# Antibody Fv mutations against a bacteriocin immunity protein

Target, a bacteriocin immunity protein from Companilactobacillus: MKKEAKLDLINNLLNELNSTLDNKDAKNFVFIAYSVINKPEKISMRVKEIPDALDELDRNFIALSQNDYHFSDESMKVYRQLRKLALSKFGHGWGGLIAAKLW

Starting Fv, with the heavy chain (HC) and light chain (LC) each numbered sequentially: VH: EVQLVESGGGLVQPGGSLRLSCAASEFTFSSYLMSWVRQAPGKGLEWVSVITTSGSTKYADSVKGRFTISRDNSKNTLYLQMNSLRAEDTGVYYCAREFFGRLDYWGQGTLVTVSS VL: DIQMTQSPSSLSASVGDRVTITCQASQDVIRFLNWYQQKPGKAPKLLIFDATSLQTGVPSRFSASGSGTDFTFTISSLQPEDIATYYCHQGYSTPSTFGQGTRLEIK

Here is the predicted structure of the unmutated complex.
Amino acid sequence: MKKEAKLDLINNLLNELNSTLDNKDAKNFVFIAYSVINKPEKISMRVKEIPDALDELDRNFIALSQNDYHFSDESMKVYRQLRKLALSKFGHGWGGLIAAKLW
Amino acid sequence: EVQLVESGGGLVQPGGSLRLSCAASEFTFSSYLMSWVRQAPGKGLEWVSVITTSGSTKYADSVKGRFTISRDNSKNTLYLQMNSLRAEDTGVYYCAREFFGRLDYWGQGTLVTVSS
Amino acid sequence: DIQMTQSPSSLSASVGDRVTITCQASQDVIRFLNWYQQKPGKAPKLLIFDATSLQTGVPSRFSASGSGTDFTFTISSLQPEDIATYYCHQGYSTPSTFGQGTRLEIK
């Protein structure tokens, strides 16, 4: 899959994830991940940001879950699609290891 | 540049039906949330409906049960089926692309008039 | 539902004037607050998104600020082509909602 097409899919899954969320902090964390990924001007550099940005999103979502926030089935489905595409690993749901250099 | 072109508006009697279309080009249509927004003559903007990439839909209370948003990704086309039309449904209907809560590109609009 | 209250409803100003429009959300919308310009007979056009960010191609005389529930839109030096109706819009939650609009005219 071309880098541009993969970036588009990631950005649109982040957009869809945002639309499924009803928690202010969760929506903010998704927006931050999007912003970090898309800060560089070049697409090739944006693609390199994806692993670390999603790793941080994982940590923040785990923290929300530990503070009694319940993610909807729709949100979880979109998030699983996002992680699968980014080559991130969900070893234990929200705590999986993410291989930052794999694309 | 992103282009959105609405069609299917017209004059219809109360209780009637219309189907609006929005032809999309110059972007990957299947990857974006799409919305309808309407504007009654001389009035402000009113969000009508949104459809996600997975086909989930939401509606304004004023149209729920009467309007159906849909998309055909193979034709790059957004639809709004409007049934049981009322005079208060009169207005210009815009399709718009949605990204992180913003409507970043809009069509030119199509006029729907519901009158006896 | 989140209500958006926009002030003023209409405004008359001279070329070169600083113009300010305010928008108040009934709930915290974080940064999901947008501003649109609609010229007569035309579709709305996105000017500002994420509360403060200018859309590509929008002149720098347009700006916006705000936090929490209170947002301000400013034209630093009004130009003749800025005659339009301006809308704030929250994209935080469904149904997304618009302010009632501010019609801007040149004296």

All structures and binding outcomes here are computed predictions, with no measurements behind them.

## CDR-L1 and CDR-H3

The first candidate, LC F32->I, replaces a CDR-L1 ring that rests against target N18 and K27. This mutation is predicted to be unfavorable to binding. I32 makes no stable target contact, and the hydrogen bond from LC R31 to target N28 disappears. The shorter, branched side chain probably cannot reach as far as the ring.

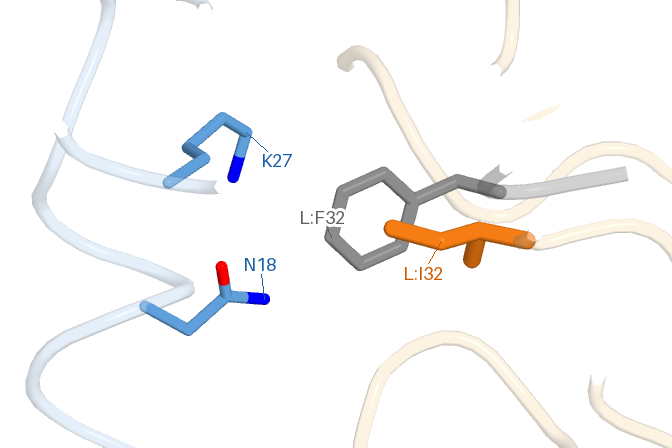
LC F32->I beside target N18 and K27, with the old side chain in gray, the new one in orange and target residues in blue. Here and below, any dashes link polar atoms that lie close in one sampled model; the text goes by what most predictions agree on, which may be fewer bonds.

LC F32->G removes the same side chain entirely. With this mutation, predicted affinity falls. Glycine also fails to engage the target, suggesting that the position needs reach.

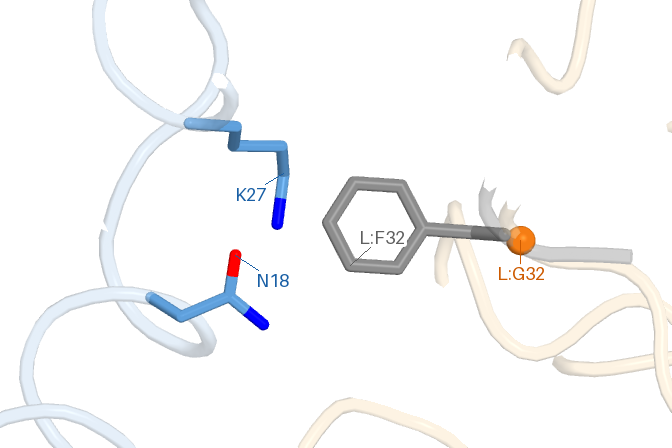
LC F32->G with target N18 and K27.

In HC F100->I + LC I30->G, the original F100 of CDR-H3 lies among target L14, N15, N18, V30, F31 and Y34, with a backbone hydrogen bond to N15, while I30 touches target K24. The pair gives a severely compromised predicted affinity. No reliable bound structure emerges. Lost nonpolar surface is a plausible cause, but the two effects cannot be separated.

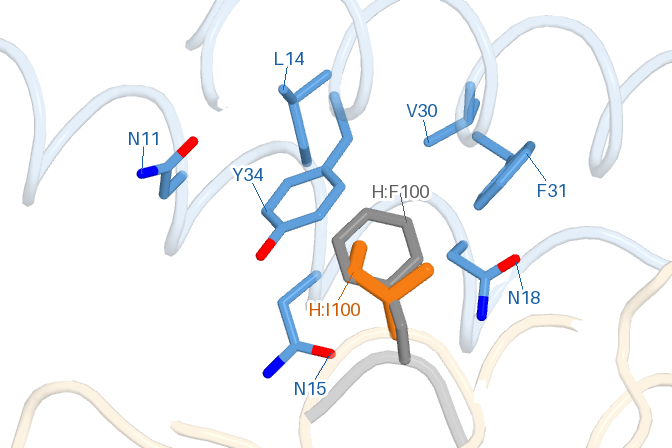
HC F100->I with target N11, L14, N15, N18, V30, F31 and Y34.

HC E98->S + HC G101->M alters CDR-H3, where the E98 backbone hydrogen-bonds to target N15 and G101 grazes target N18. The combination appears unfavorable to modelled binding. Both new residues merely brush N15, the hydrogen bond is gone, and HC S31 and LC R31 lose their respective links to target N12 and N28. Either mutation may shift the loop.

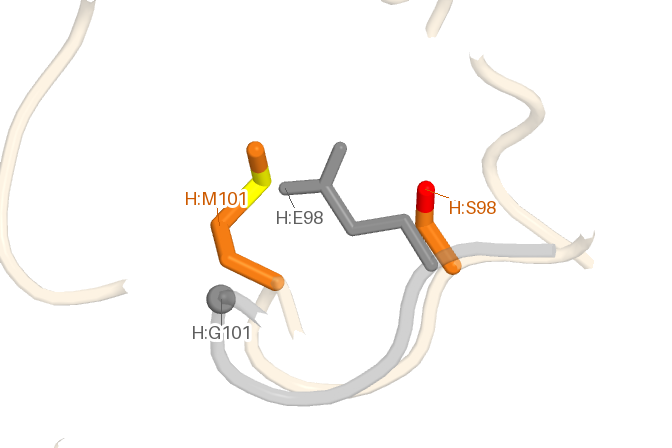
HC E98->S + HC G101->M, with no target residue near enough to be drawn.

HC E98->L changes only the residue whose backbone bonds to target N15. Predicted affinity drops. L98 keeps that bond, but HC S31 and Y32 lose contact with target N12. Since S31 loses this contact in both E98 variants, the glutamate may help position the neighboring CDR-H1.

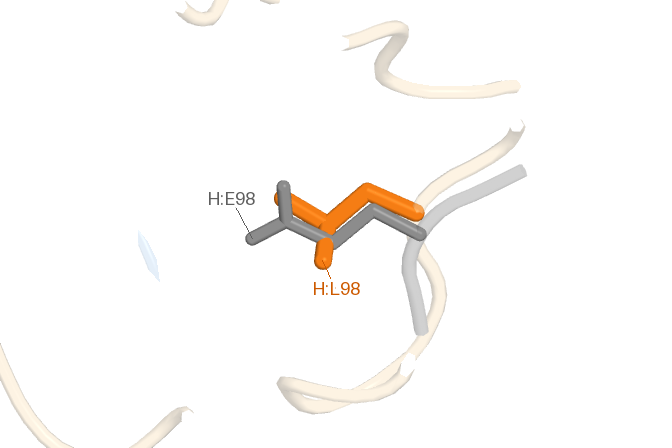
HC E98->L, with no target residue within drawing range.

HC F99->L replaces a ring that lies against target N11, N15 and Y34. Introduced into the binder, it reduces computed affinity. L99 retains N15 and Y34 but not N11, and LC F32 loses target N18, although HC T52 gains contact with target E16. Leucine probably covers less of this surface than a flat phenyl ring.

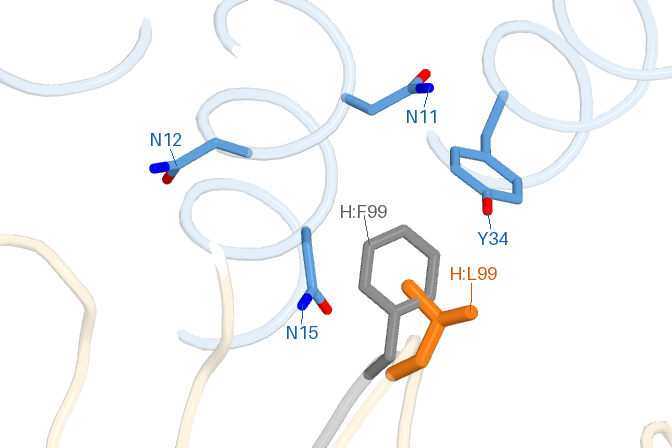
HC F99->L with target N11, N12, N15 and Y34.

HC F100->Q puts an amide in place of the ring between target L14, V30, F31 and Y34. The prediction is strongly unfavorable to binding. The complex cannot be modelled with confidence, plausibly because this largely nonpolar pocket cannot satisfy a buried polar group.

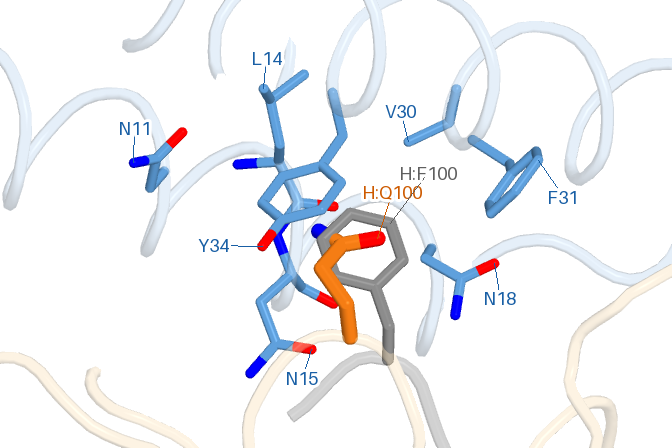
HC F100->Q with target N11, L14, N15, N18, V30, F31 and Y34.

HC F99->V shortens the side chain that spans target N11, N15 and Y34. Expected affinity declines. Valine only skims N15 and Y34, and HC Y32 loses target N12. As with leucine, hydrophobicity without the ring's breadth seems insufficient.

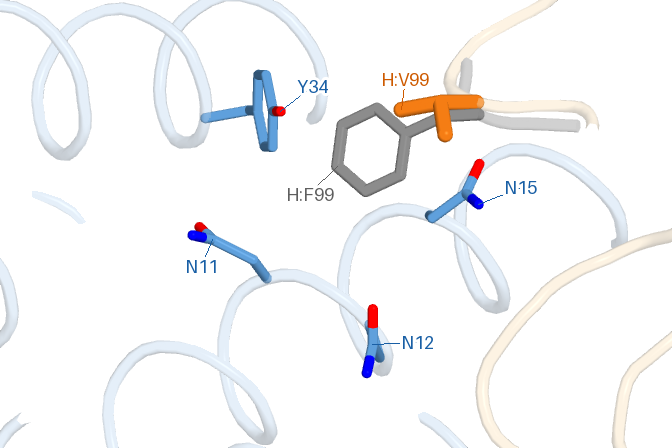
HC F99->V with target N11, N12, N15 and Y34.

LC R31->Q replaces a CDR-L1 arginine that hydrogen-bonds to target N28 and leans on target F31. The mutation improves predicted affinity, and this candidate becomes the running best. Q31 keeps the F31 contact but not the hydrogen bond, and the HC Y32 contact with target N12 fades. The contacts do not explain the gain, though removing a positive charge near target K24 and K27 may help.

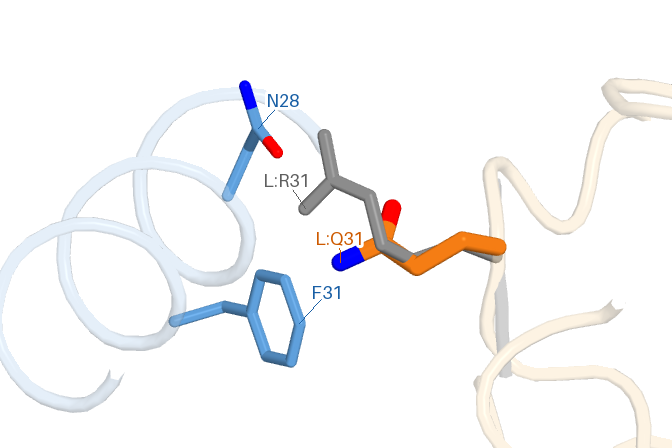
LC R31->Q with target N28 and F31.

HC F100->Y adds a hydroxyl to the ring in the pocket around target L14, V30 and F31. Placed in the running best, it is predicted to be highly unfavorable. Y100 keeps all the phenylalanine's contacts, and HC S31 even gains a backbone hydrogen bond to target N12. The contacts thus reveal no cause, but burying the hydroxyl may be costly, as suspected for the glutamine amide.

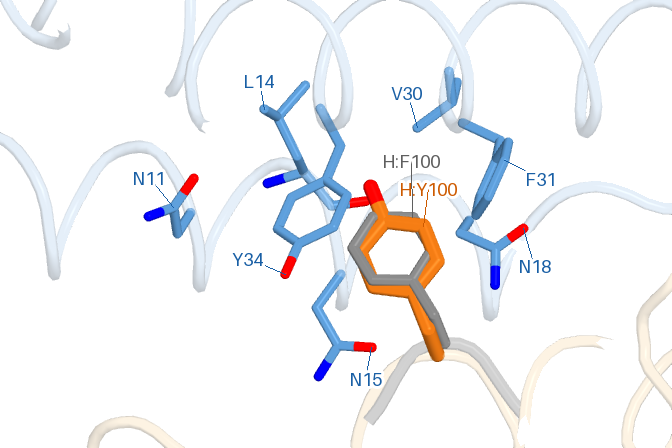
HC F100->Y with target N11, L14, N15, N18, V30, F31 and Y34.

## CDR-L2 and CDR-L1

LC D50->L changes a CDR-L2 aspartate that sits against target F31. Modelled affinity falls sharply. L50 still touches F31 and HC Y32 regains target N12, but HC F100 loses F31, and LC Y92 loses both its contact with target K24 and a hydrogen bond to that residue's backbone. Although leucine looks a natural partner for an aromatic ring, it may displace the surrounding interface.

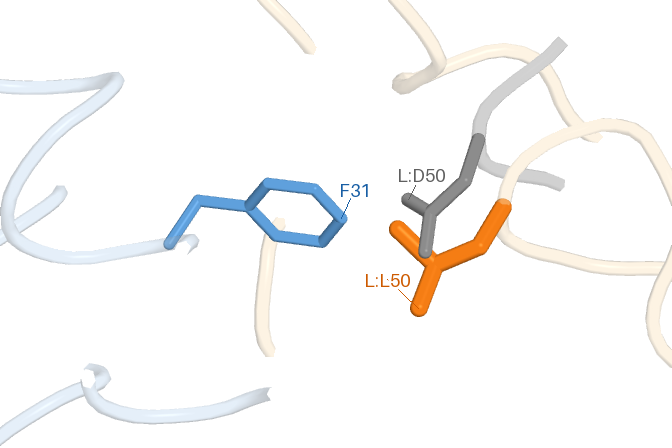
LC D50->L with target F31.

LC D28->E lengthens a CDR-L1 side chain that touches target K24 and forms a salt bridge with it. Predicted affinity is essentially conserved, and the running best keeps D28. E28 preserves the salt bridge with less close packing, suggesting that charge matters more than length here.

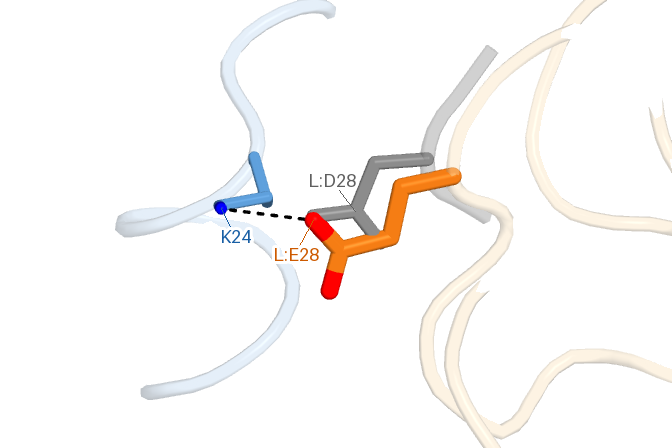
LC D28->E with target K24.

## The heavy-chain loops and CDR-L3

HC Y32->N + HC F99->H changes a CDR-H1 residue that now just reaches target N12, along with the ring on target N11, N15 and Y34. The pair is computed to be very unfavorable to binding. N32 has no lasting target contact. H99 touches and hydrogen-bonds to Y34 but gives up N11 and N15, while HC S31 gains a backbone hydrogen bond to N12. The new bonds apparently cannot offset the lost packing, though neither mutation is isolated.

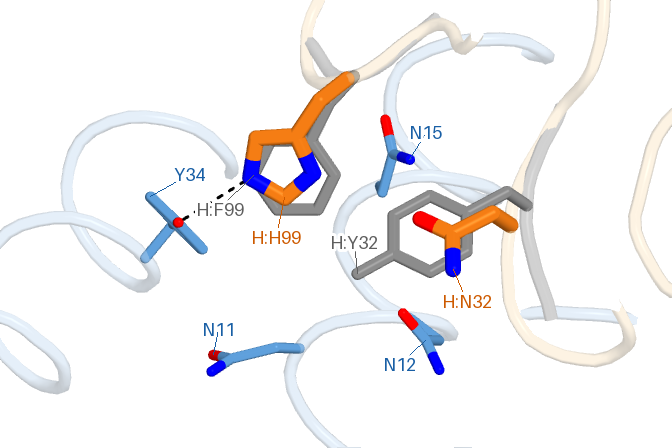
HC Y32->N + HC F99->H with target N11, N12, N15 and Y34.

LC T94->Y enlarges a CDR-L3 residue that has no consistent target contact. Predicted affinity rises, and the mutation joins the running best. Y94 lightly touches target S19, and HC Y32 settles back against target N12. The longer side chain probably extends the interface edge, although the new contact is modest.

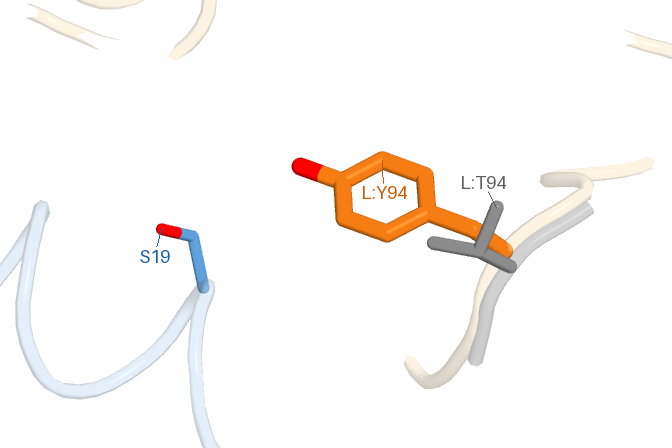
LC T94->Y with target S19.

HC T53->N + HC F100->L changes both a CDR-H2 residue that touches and hydrogen-bonds to target E16 and the ring in the L14, V30 and F31 pocket of the target. Modelled affinity is about the same, and the pair is not carried forward. N53 keeps both interactions with E16, and HC S54 adds a backbone hydrogen bond to it. L100 retains target N15, N18 and Y34 and the backbone bond, but loses L14, V30 and F31. Leucine may be tolerated because it is nonpolar, or the added bond may mask a loss.

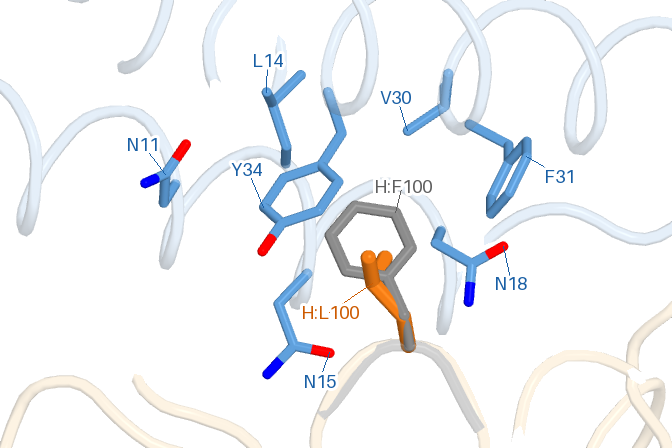
HC F100->L with target N11, L14, N15, N18, V30, F31 and Y34.

HC F100->I + LC V29->I replaces the same pocket ring and a CDR-L1 residue that does not engage the target. The prediction is markedly unfavorable. I29 remains out of contact, while I100 holds only target N15, including the backbone bond, and Y34. HC Y32 loses target N12 and LC F32 loses target N18, despite a new hydrogen bond from HC R102 to Y34 and a new contact between LC I30 and target N28. Both candidates containing I100 fare badly, suggesting that its branching near the backbone fits poorly, but it is never tested alone.

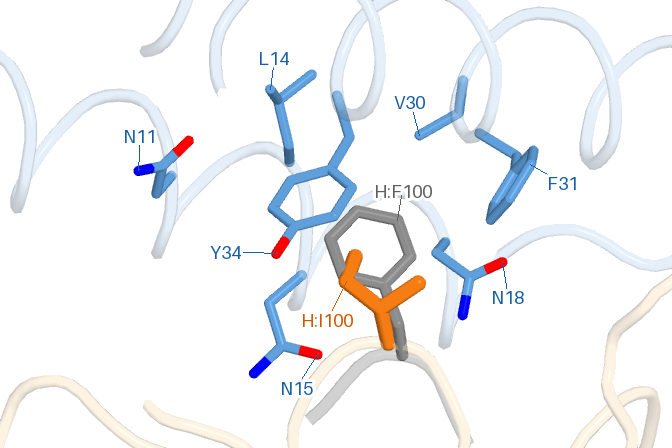
HC F100->I with target N11, L14, N15, N18, V30, F31 and Y34.

## The light chain around target K24

In LC I30->L + LC Y92->L, the original I30 touches target K24, while Y92 of CDR-L3 lies along target K24 and K27, with a backbone hydrogen bond to K27. Expected affinity rises, and both mutations enter the running best. L30 keeps K24 and adds target N28, and L92 preserves those interactions of the tyrosine. LC F32 leaves target N18 and K27, so those particular contacts are dispensable in this setting. The leucines may fit the lysines' aliphatic stems well, but neither can be credited alone.

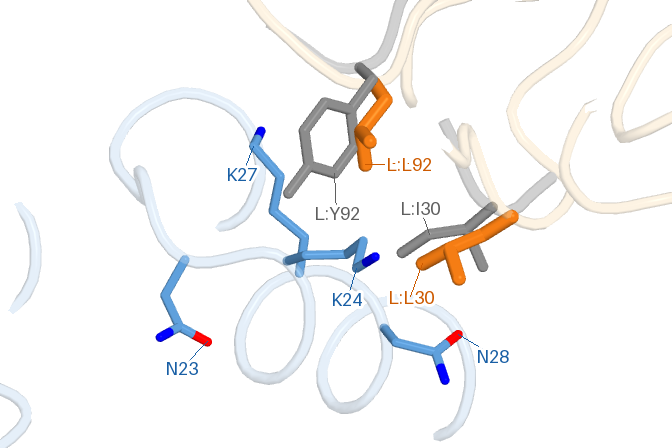
LC I30->L + LC Y92->L with target N23, K24, K27 and N28.

## The resulting interface

The best design carries LC I30->L + R31->Q + Y92->L + T94->Y and an unchanged HC. It is predicted to bind far better than the starting Fv, through a confidently modelled interface.

Its sequence is: VH: EVQLVESGGGLVQPGGSLRLSCAASEFTFSSYLMSWVRQAPGKGLEWVSVITTSGSTKYADSVKGRFTISRDNSKNTLYLQMNSLRAEDTGVYYCAREFFGRLDYWGQGTLVTVSS VL: DIQMTQSPSSLSASVGDRVTITCQASQDVLQFLNWYQQKPGKAPKLLIFDATSLQTGVPSRFSASGSGTDFTFTISSLQPEDIATYYCHQGLSYPSTFGQGTRLEIK

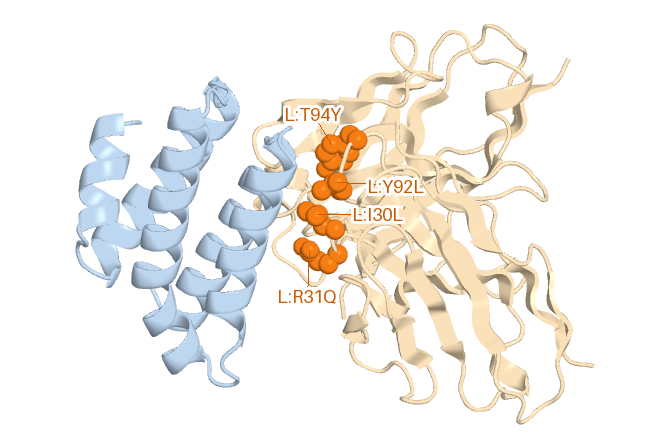
The final complex, with the target in pale blue, the binder in pale orange and the mutated side chains as orange spheres.

On this helical surface, the predictions favor a nonpolar core in CDR-H3. HC F100 fills the pocket at target L14, V30, F31 and Y34, with leucine breaking even only alongside HC T53->N. HC F99 covers target N11, N15 and Y34, and HC E98 is preferred to the replacements tried. Around the core, HC T53 and S54 hydrogen-bond to target E16, and HC S56 to target E74.

In the LC, the predictions favor an acidic residue at 28 for target K24, leucines together at 30 and 92, and a tyrosine at 94 reaching target S19. Target F31 is best served by a neutral glutamine at LC 31, aspartate at LC 50 and phenylalanine at LC 32, which contacts it in the final model. They disfavor polar groups and probably isoleucine at HC 100, smaller side chains at HC 99 and LC 32, and leucine at LC 50.